# Reading an arginine-lined patch: a nanobody against a GNAT acetyltransferase

The most distinctive feature of this site is an arginine on a helix, with more arginines close by and a greasy strand alongside. A binder here has to deal with positive charge and oily surface at once. The target is a bacterial protein of the GNAT acetyltransferase family, enzymes that move an acetyl group from acetyl-CoA onto a substrate.

Target sequence: MITYRSEKEIDLEVFVDLYRRSTLGERRPVDDLSTMAAMLRHSDVLITAWDGDLLVGLARSLTDYAYVAYLADLAVDAAYQRRGIGRELVRLTRAALAPSCHPHPAGSPESQ

The arginine in question is Arg87. Arg82 sits in a nearby loop, and Arg94 lies further along the helix. The strand residues include Ala69, Leu71 and Leu74.

The binder is a nanobody, a single antibody domain that grips mainly through three loops: CDR1, CDR2 and CDR3. Residues are numbered straight along each chain, not by an antibody scheme.

Starting binder: QVQLVESGGGLVQAGGSLRLSCAASGYTDDILDMGWFRQAPGKEREGVAAMDIETGSPLYADSVKGRFTISRDKGKNTVYLQMDSLKPEDTATYYCAARLISDWGGLPLQWGQGTQVTVSS

In silico complex, binder last:
């Protein structure tokens, strides 16, 4: 059973290990622990997916908690792909950001 | 399977304006965000602006803040890039891009064909 959490912090080793087990590990500096630690520390919204005590997915996002939010990384353990974990992480990320983010003030050109 | 079609590029004098459009079609329910990249000759492709399709939350490169505005028509899966106060340095091929949500994780990119913007002095 996959469970989901909204985290303020997780162990760096656990964080890095997930990246190594996912496709994203090929495109992130997983051997540079100071950079990986900075990425984790500056994750404004961190939603995680777990199989028991094993971290199997995460979504980390950056936000100003007002108008701007960006999903920076979506990582899923290669053995856990195609189970809807990535989609659920995105859904939960958007739910976590919804109270604080707005596209633009009234009178924005979006009305075009 | 998502297709992206850009329009609105062209030649304009410095200080002028252009509006780019990118329409998405196909399985558009999978789109997380859409945005614009650009590539000038001899330079690497760089991000310009992006917007979450559901929330409308925008993001801009520092070099275009205050001059470019990304907007959307959520019902048509179309994003726009209003480019004001154009400079010769903005001359580039502009590519629409979409990041896609997938069941296997990751955020694969889909690209448009590009539209040329040329800003003359």
């Amino acid at each position: 059973m996959i469970t989901y959490r909204s985290e303020k912090e997780i162990d760096l080793e656990v964080f890095v290990d997930l990246y190594r087990r996912s496709t994203l590990g090929e495109r992130r500096p997983v051997d540079d622990l100071s950079t990986m630690a900075a990425m984790l520390r500056h994750s404004d919204v961190l939603i995680t997916a777990w199989d028991g005590d094993l971290l199997v997915g995460l979504a980390r996002s950056l936000t100003d908690y007002a108008y701007v939010a960006y999903l920076a990384d979506l990582a899923v353990d290669a053995a856990y792909q195609r189970r809807g974990i990535g989609r659920e992480l995105v859904r939960l990320t958007r739910a976590a950001l919804a109270p604080s983010c707005h596209p633009h003030p009234a009178g924005s050109p979006e009305s075009q | 399977q998502v297709q992206l079609v850009e329009s609105g590029g062209g030649l304009v004098q410095a200080g002028g304006s252009l509006r780019l459009s990118c329409a998405a079609s196909g399985y558009t329910d999978d789109i997380l965000d859409m945005g614009w990249f650009r590539q000038a000759p001899g330079k690497e492709r760089e991000g310009v602006a992006a917007m979450d399709i559901e929330t409308g939350s925008p993001l801009y490169a520092d070099s275009v803040k205050g001059r470019f505005t990304i907007s959307r028509d959520k019902g048509k899966n179309t994003v726009y890039l209003q480019m004001d106060s154009l400079k010769p340095e903005d001359t580039a091929t502009y590519y629409c891009a979409a990041r896609l949500i997938s069941d296997w994780g990751g955020l694969p990119l889909q690209w448009g064909q590009g539209t040329q913007v040329t800003v003359s002095s």

Both the structures and the verdicts below are computed; no affinity was measured. Each step tests one or two swaps on the running best, the strongest design so far.

## 1. Arg99→Val in CDR3

The first swap replaced a long, positively charged side chain near the start of CDR3 with a small, oily one. The starting design had no reliable predicted placement on the target, so no contact can be assigned to the old Arg99.

With Arg99→Val, target binding was predicted to be diminished. The starting design remained the running best.

Val99 had no dependable placement either. The contacts therefore don't explain the drop, though the swap did remove a charge and much of the side chain's reach.

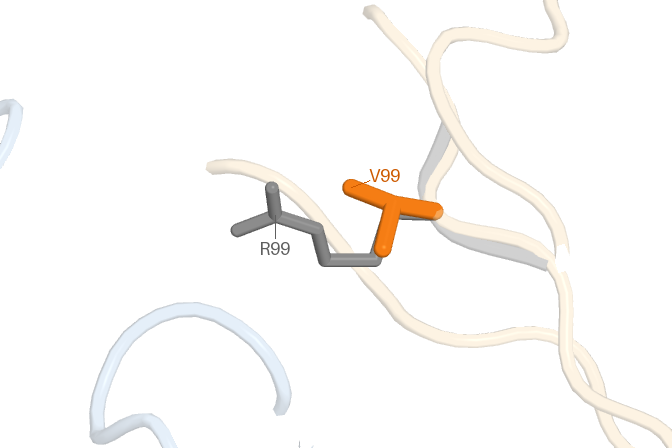
Arg99→Val, with the old side chain in gray, the new one in orange and the target in blue; no target residue is close enough to be drawn. Only one of the repeated predictions is pictured each time, with dashes for its possible hydrogen bonds; the text follows the consensus of the predictions, so the two can differ.

## 2. Leu32→Ser in CDR1 with Ser102→Gly in CDR3

Two swaps came together. Leu32, an oily CDR1 residue, became small, polar serine, and Ser102 in CDR3 became glycine, which has no side chain. Neither old residue had a contact that could be trusted.

In comparison to the running best, the binder carrying both swaps showed a predicted loss of affinity for the target. Neither was kept.

The new pair had no reliable placement, and nothing here separates one swap's effect from the other's.

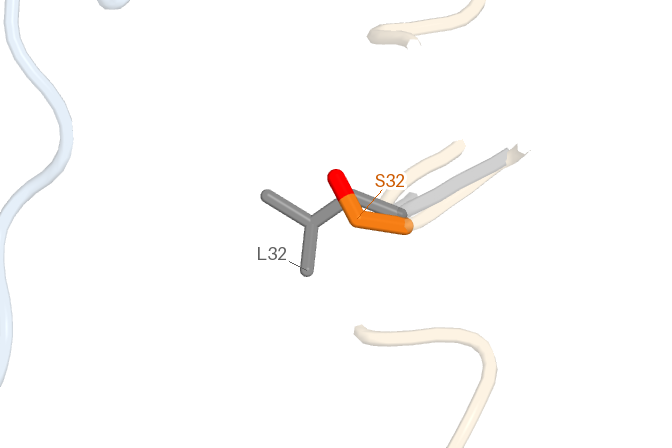
Leu32→Ser and Ser102→Gly, centred on position 32; no target residue is close enough to be drawn.

## 3. Asp33→Glu in CDR1

This swap kept the negative charge and lengthened the side chain by one carbon. Asp33, next to Leu32, had no dependable contact beforehand.

Asp33→Glu appeared detrimental to predicted binding, and Asp33 stayed.

Glu33 gained no trustworthy contact. Since the charge was unchanged, the extra length is the obvious suspect, but the model doesn't show how it would matter.

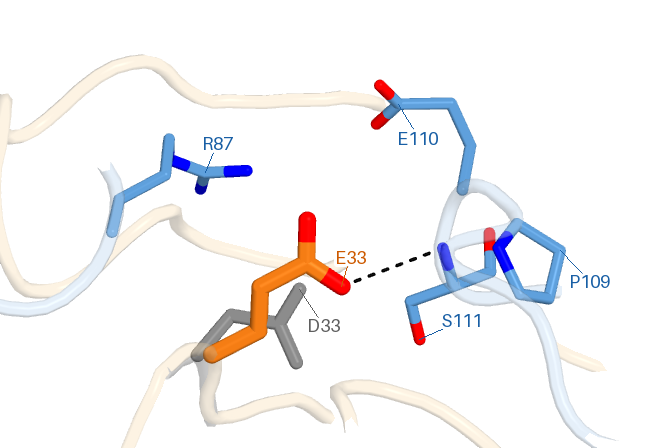
Asp33→Glu, with the target's Arg87, Pro109, Glu110 and Ser111 drawn.

## 4. Gly106→Leu in CDR3

Here a residue with no side chain, late in CDR3, received a large oily one. Gly106 had no reliable contact to lose.

Engineered into the running best, the Gly106→Leu mutation was predicted to tighten binding to the target. It was carried forward.

Leu106 now rested against the target's Leu74, in a placement firm enough to read. Oily against oily is a natural match, and that probably contributed to the gain.

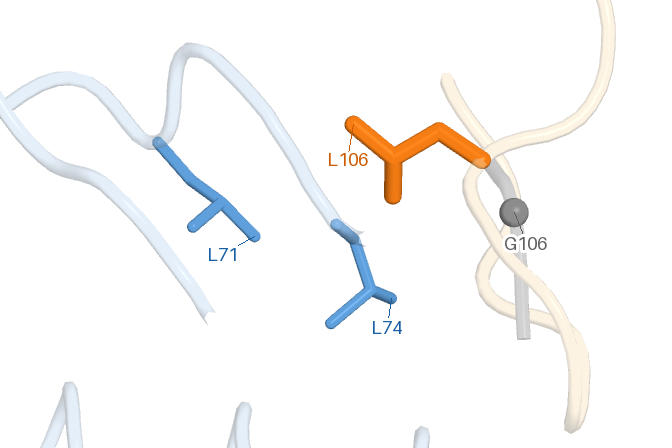
Gly106→Leu, with the target's Leu71 and Leu74 drawn.

## 5. Leu32→Ile in CDR1

With a readable interface, Leu32 had a visible role: its side chain packed against the target's Leu71, while its backbone hydrogen-bonded to Arg94. The swap to isoleucine kept the oiliness and the number of carbons but changed the shape.

Leu32→Ile was likely, relative to the running best, to be detrimental to binding the target. Leu32 stayed.

No contact of Ile32 could be placed with confidence. Loss of oiliness can't be the reason, so the branching close to the backbone may suit this spot less well.

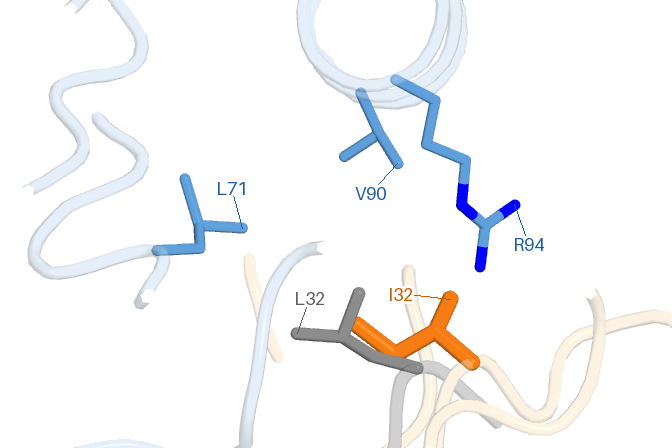
Leu32→Ile, with the target's Leu71, Val90 and Arg94 drawn.

## 6. Met51→Tyr in CDR2

Met51, at the start of CDR2, made only slight contact with the target's Pro103. The swap brought in a bulkier aromatic ring with a polar hydroxyl.

With Met51→Tyr, target binding was predicted to be greatly diminished. Met51 was retained.

Tyr51 had no reliable contacts. So large a drop from so minor a contact isn't explained by what was lost; the added bulk may have disturbed the loop.

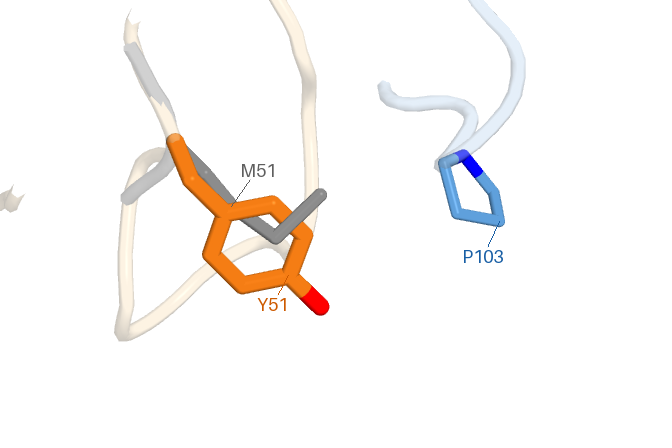
Met51→Tyr, with the target's Pro103 drawn.

## 7. Gly105→Asn in CDR3

Gly105 sits just before the new Leu106 and lightly brushed the target's Leu74. The swap gave it a polar side chain.

In comparison to the running best, the binder carrying Gly105→Asn showed a large predicted loss of affinity for the target. The glycine stayed.

The placement was no longer dependable. One plausible reason is that a side chain of any kind takes up room where glycine needs none.

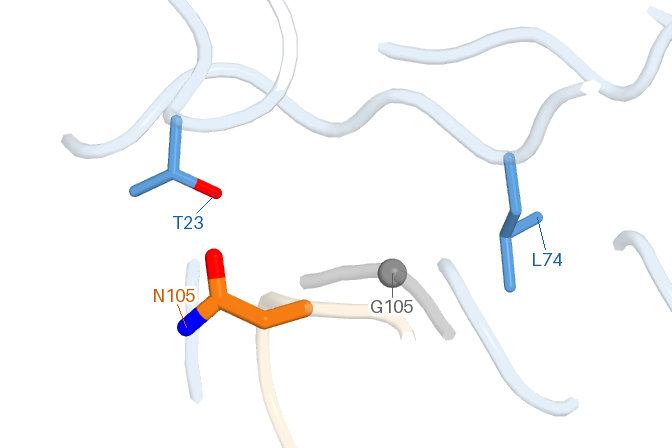
Gly105→Asn, with the target's Thr23 and Leu74 drawn.

## 8. Ser57→Thr in CDR2

Ser57's side chain hydrogen-bonded to the backbone of the target's Tyr67 and Ala69. Threonine keeps the hydroxyl and adds a methyl group.

Ser57→Thr appeared detrimental to predicted binding, so serine was kept.

Thr57 showed no trustworthy contact, even though it still had a hydroxyl to offer. The chemistry alone doesn't account for the result.

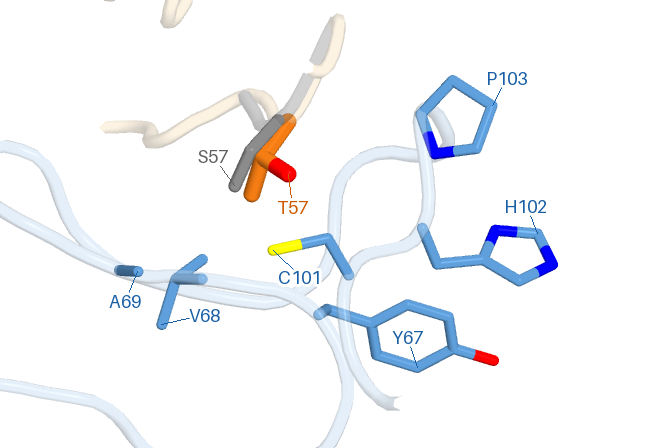
Ser57→Thr, with target residues including Tyr67, Val68, Ala69 and Pro103 drawn.

## 9. Trp104→Asp in CDR3

Trp104 lay against the target's Gln81. The swap exchanged the largest aromatic side chain for a small, negatively charged one.

Engineered into the running best, the Trp104→Asp mutation was predicted to tighten binding to the target. It joined Leu106 in the running best.

Asp104 still packed against Gln81, so the listed contact didn't change. The likely benefit is electrostatic: a negative charge suits a neighbourhood that includes Arg82.

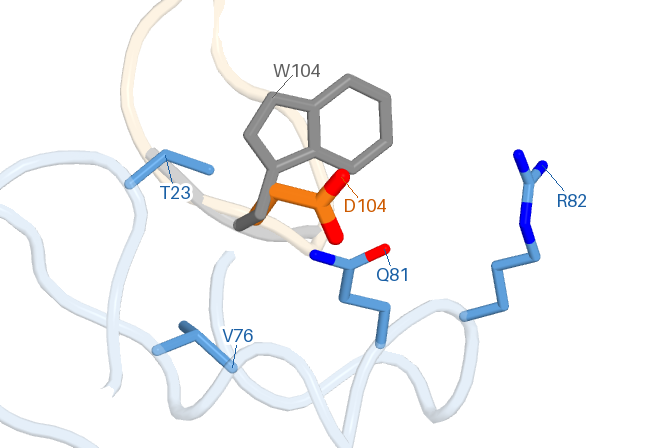
Trp104→Asp, with the target's Thr23, Val76, Gln81 and Arg82 drawn.

## 10. Leu32→Val in CDR1

Position 32 came up again, this time with valine, which is oily but shorter than leucine. Leu32 still packed on the target's Leu71, and its backbone still hydrogen-bonded to Arg94.

Leu32→Val was likely, relative to the running best, to be detrimental to binding the target. Leucine held its place.

As with isoleucine, the new residue had no dependable contact. Both replacements are oily and branched near the backbone, so leucine's particular shape seems to matter here.

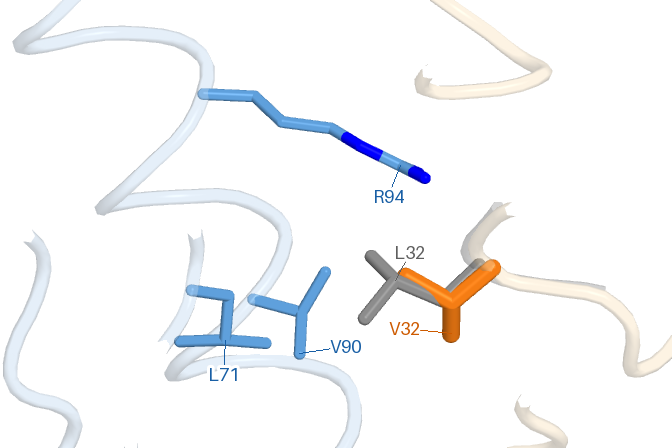
Leu32→Val, with the target's Leu71, Val90 and Arg94 drawn.

## 11. Asp103→Leu in CDR3

Asp103 formed a salt bridge with the target's Arg87 and packed against Arg82 and Gly84. The swap replaced its charge with an oily side chain.

With Asp103→Leu, target binding was predicted to be greatly diminished. The aspartate stayed.

Leu103 had no reliable contacts. It cannot form a salt bridge, and losing that partner for Arg87 is the likely reason.

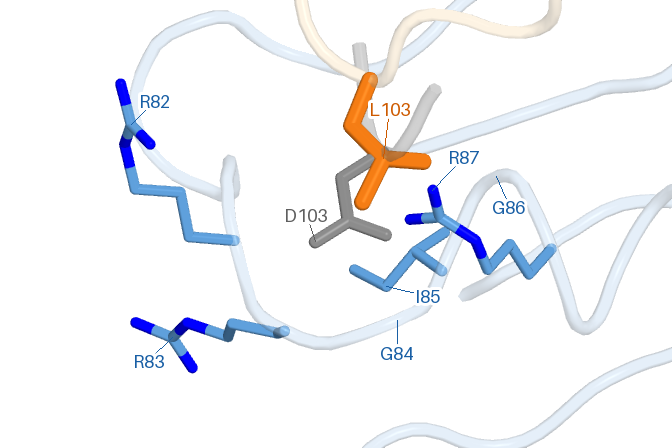
Asp103→Leu, with target residues including Arg82, Gly84, Gly86 and Arg87 drawn.

## 12. Ser57→Lys in CDR2 with Ser102→Thr in CDR3

Two swaps came together again. Ser57, whose side chain hydrogen-bonded to the backbone of the target's Ala69, became a long, positively charged lysine. Ser102, which lightly touched Leu74, Gly86 and Arg87, became threonine.

In comparison to the running best, the binder carrying both swaps showed a predicted gain in affinity for the target. Both were carried forward.

Lys57 packed against Ala69 and Leu97, while Thr102 kept slight contact with Gly86 and Arg87. The whole pose shifted: the binder's Pro58 gained a backbone-to-backbone hydrogen bond with Ala69, and Asp103 lost its packing on Arg82. Lysine's long carbon chain may suit the oily surface, but the credit can't be divided between the swaps.

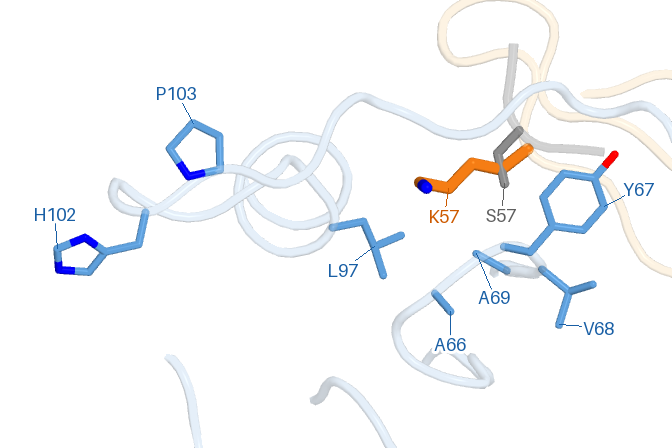
Ser57→Lys, from the paired variant, with target residues including Tyr67, Ala69 and Leu97 drawn.

## 13. Thr55→Ala in CDR2

Thr55 packed against the target's Arg94. Alanine trimmed it to a single methyl group.

Thr55→Ala appeared strongly detrimental to predicted binding, and threonine stayed.

Ala55 kept no steady contact with the target. The pose moved too: Leu32 lost Leu71, and Lys57 lost both Ala69 and Leu97, while Asp103 regained its packing on Arg82. The smaller side chain probably left Arg94 poorly covered.

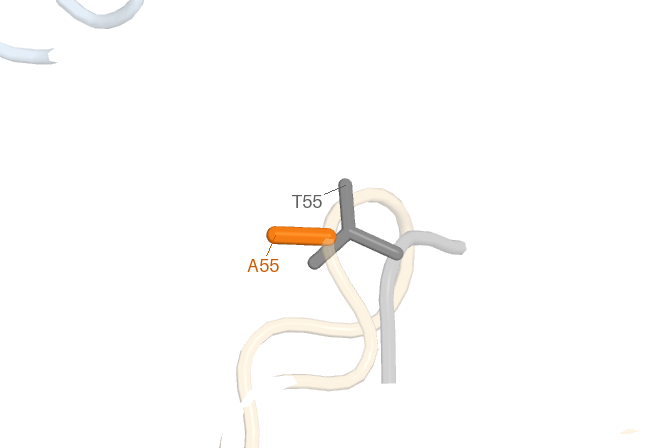
Thr55→Ala; no target residue is close enough to be drawn.

## 14. Leu107→Thr in CDR3

Leu107, right after Leu106, had no steady contact with the target. The swap replaced an oily side chain with a smaller, polar one.

Engineered into the running best, the Leu107→Thr mutation was predicted to tighten binding to the target. It was carried forward.

Thr107 made no steady contact either, so the interface contacts don't explain the gain.

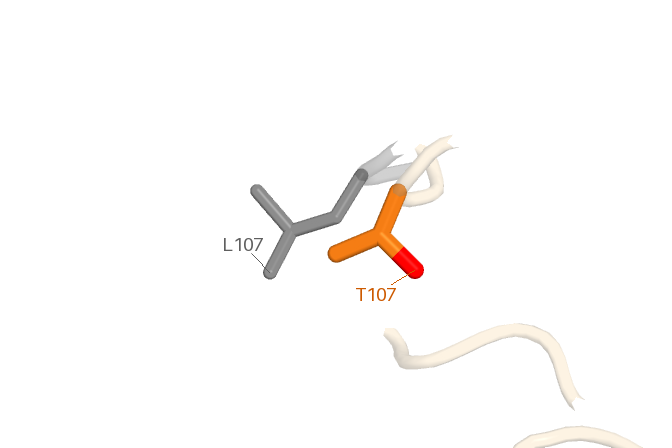
Leu107→Thr; no target residue is close enough to be drawn.

## 15. Glu54→Asp with Pro58→Thr in CDR2

Glu54 packed against the target's Arg94. Pro58 packed on Tyr67 and shared a backbone-to-backbone hydrogen bond with Ala69. The paired swaps shortened the first side chain, keeping its charge, and replaced the rigid proline with threonine.

The pair was likely, relative to the running best, to be highly detrimental to binding the target. Neither was kept.

Neither new residue had a dependable contact. Both swaps altered residues that were touching the target, and the blame can't be split.

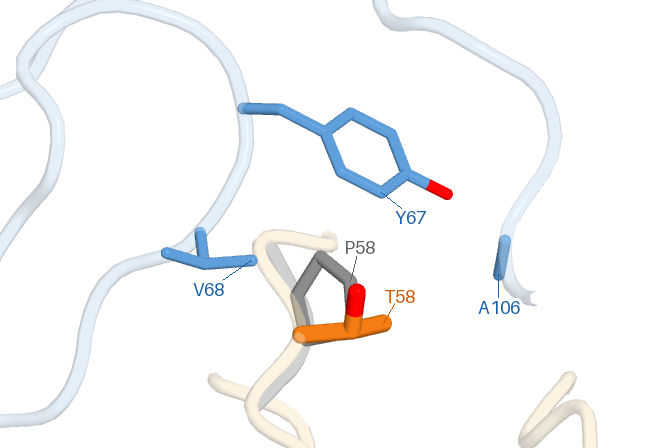
Pro58→Thr, from the paired variant, with the target's Tyr67, Val68 and Ala106 drawn.

## 16. Gly105→Ser in CDR3

Gly105, now lightly touching the target's Leu74 and Val76, was tested with a much smaller side chain than asparagine.

With Gly105→Ser, target binding was predicted to be greatly diminished. Glycine stayed.

Ser105 made slight contact with Thr23 and Leu74 as the pose shifted. Leu59 gained packing on Ala69, and Asp104 gained packing on Val76 and a side-chain hydrogen bond to the backbone of Gly86. In exchange, Lys57 lost Ala69, and Pro58 lost both Tyr67 and its hydrogen bond with Ala69. Even a small side chain at 105 seems to be too much.

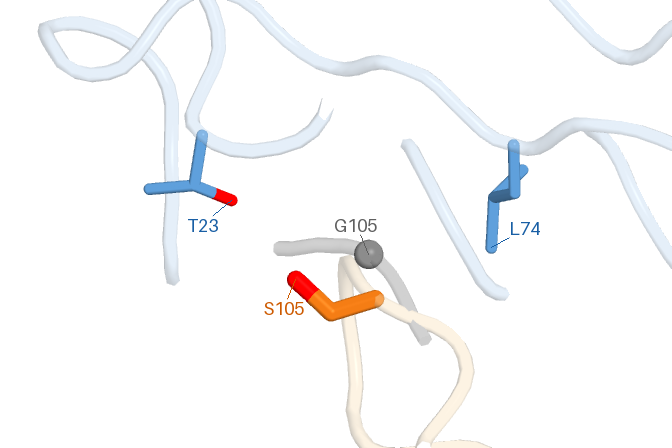
Gly105→Ser, with the target's Thr23 and Leu74 drawn.

## The overall best

The strongest design is the one from step 14, with Ser57→Lys, Ser102→Thr, Trp104→Asp, Gly106→Leu and Leu107→Thr. Its binding is predicted to be far better than the start's, with moderate confidence in the modelled interface.

Final binder: QVQLVESGGGLVQAGGSLRLSCAASGYTDDILDMGWFRQAPGKEREGVAAMDIETGKPLYADSVKGRFTISRDKGKNTVYLQMDSLKPEDTATYYCAARLITDDGLTPLQWGQGTQVTVSS

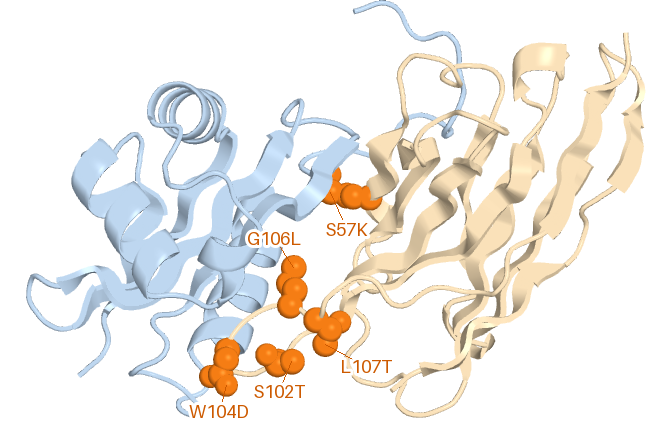
The whole final complex, with the target in pale blue, the binder in pale orange and the side chains that differ from the start as orange spheres.

## What this target wants from a binder

The predictions favor negative charge facing the arginines. In the final model, Asp30 and Asp103 form salt bridges with Arg87, and Asp52 does so with Arg94. Asp103 has the clearest support, since leucine there was predicted to be much worse. Aspartate also did better than tryptophan at 104, where it packs on Gln81.

They also favor well-shaped oily contacts along the strand. Leucine at 32 packs on Leu71, and isoleucine and valine both fared worse. Leucine at 106 packs on Leu74 and improved on glycine.

In CDR2, threonine at 55 is worth keeping against Arg94. Lysine at 57 packs on Ala69 and Leu97, though it was only tested alongside threonine at 102. Glu54 and Pro58 also look worth keeping, but they were only changed together.

Arginine at 99 is favored over valine; in the final model it packs on Tyr70, and its side chain hydrogen-bonds to the backbone of Leu71. Aspartate at 33 and methionine at 51 also beat their replacements, for less obvious reasons.

The main things to avoid are any side chain at Gly105, an oily residue in place of Asp103 and a trimmed side chain at 55. Similar chemistry is no guarantee either: Leu32→Ile, Ser57→Thr and Asp33→Glu were all conservative swaps, and all were predicted to weaken binding.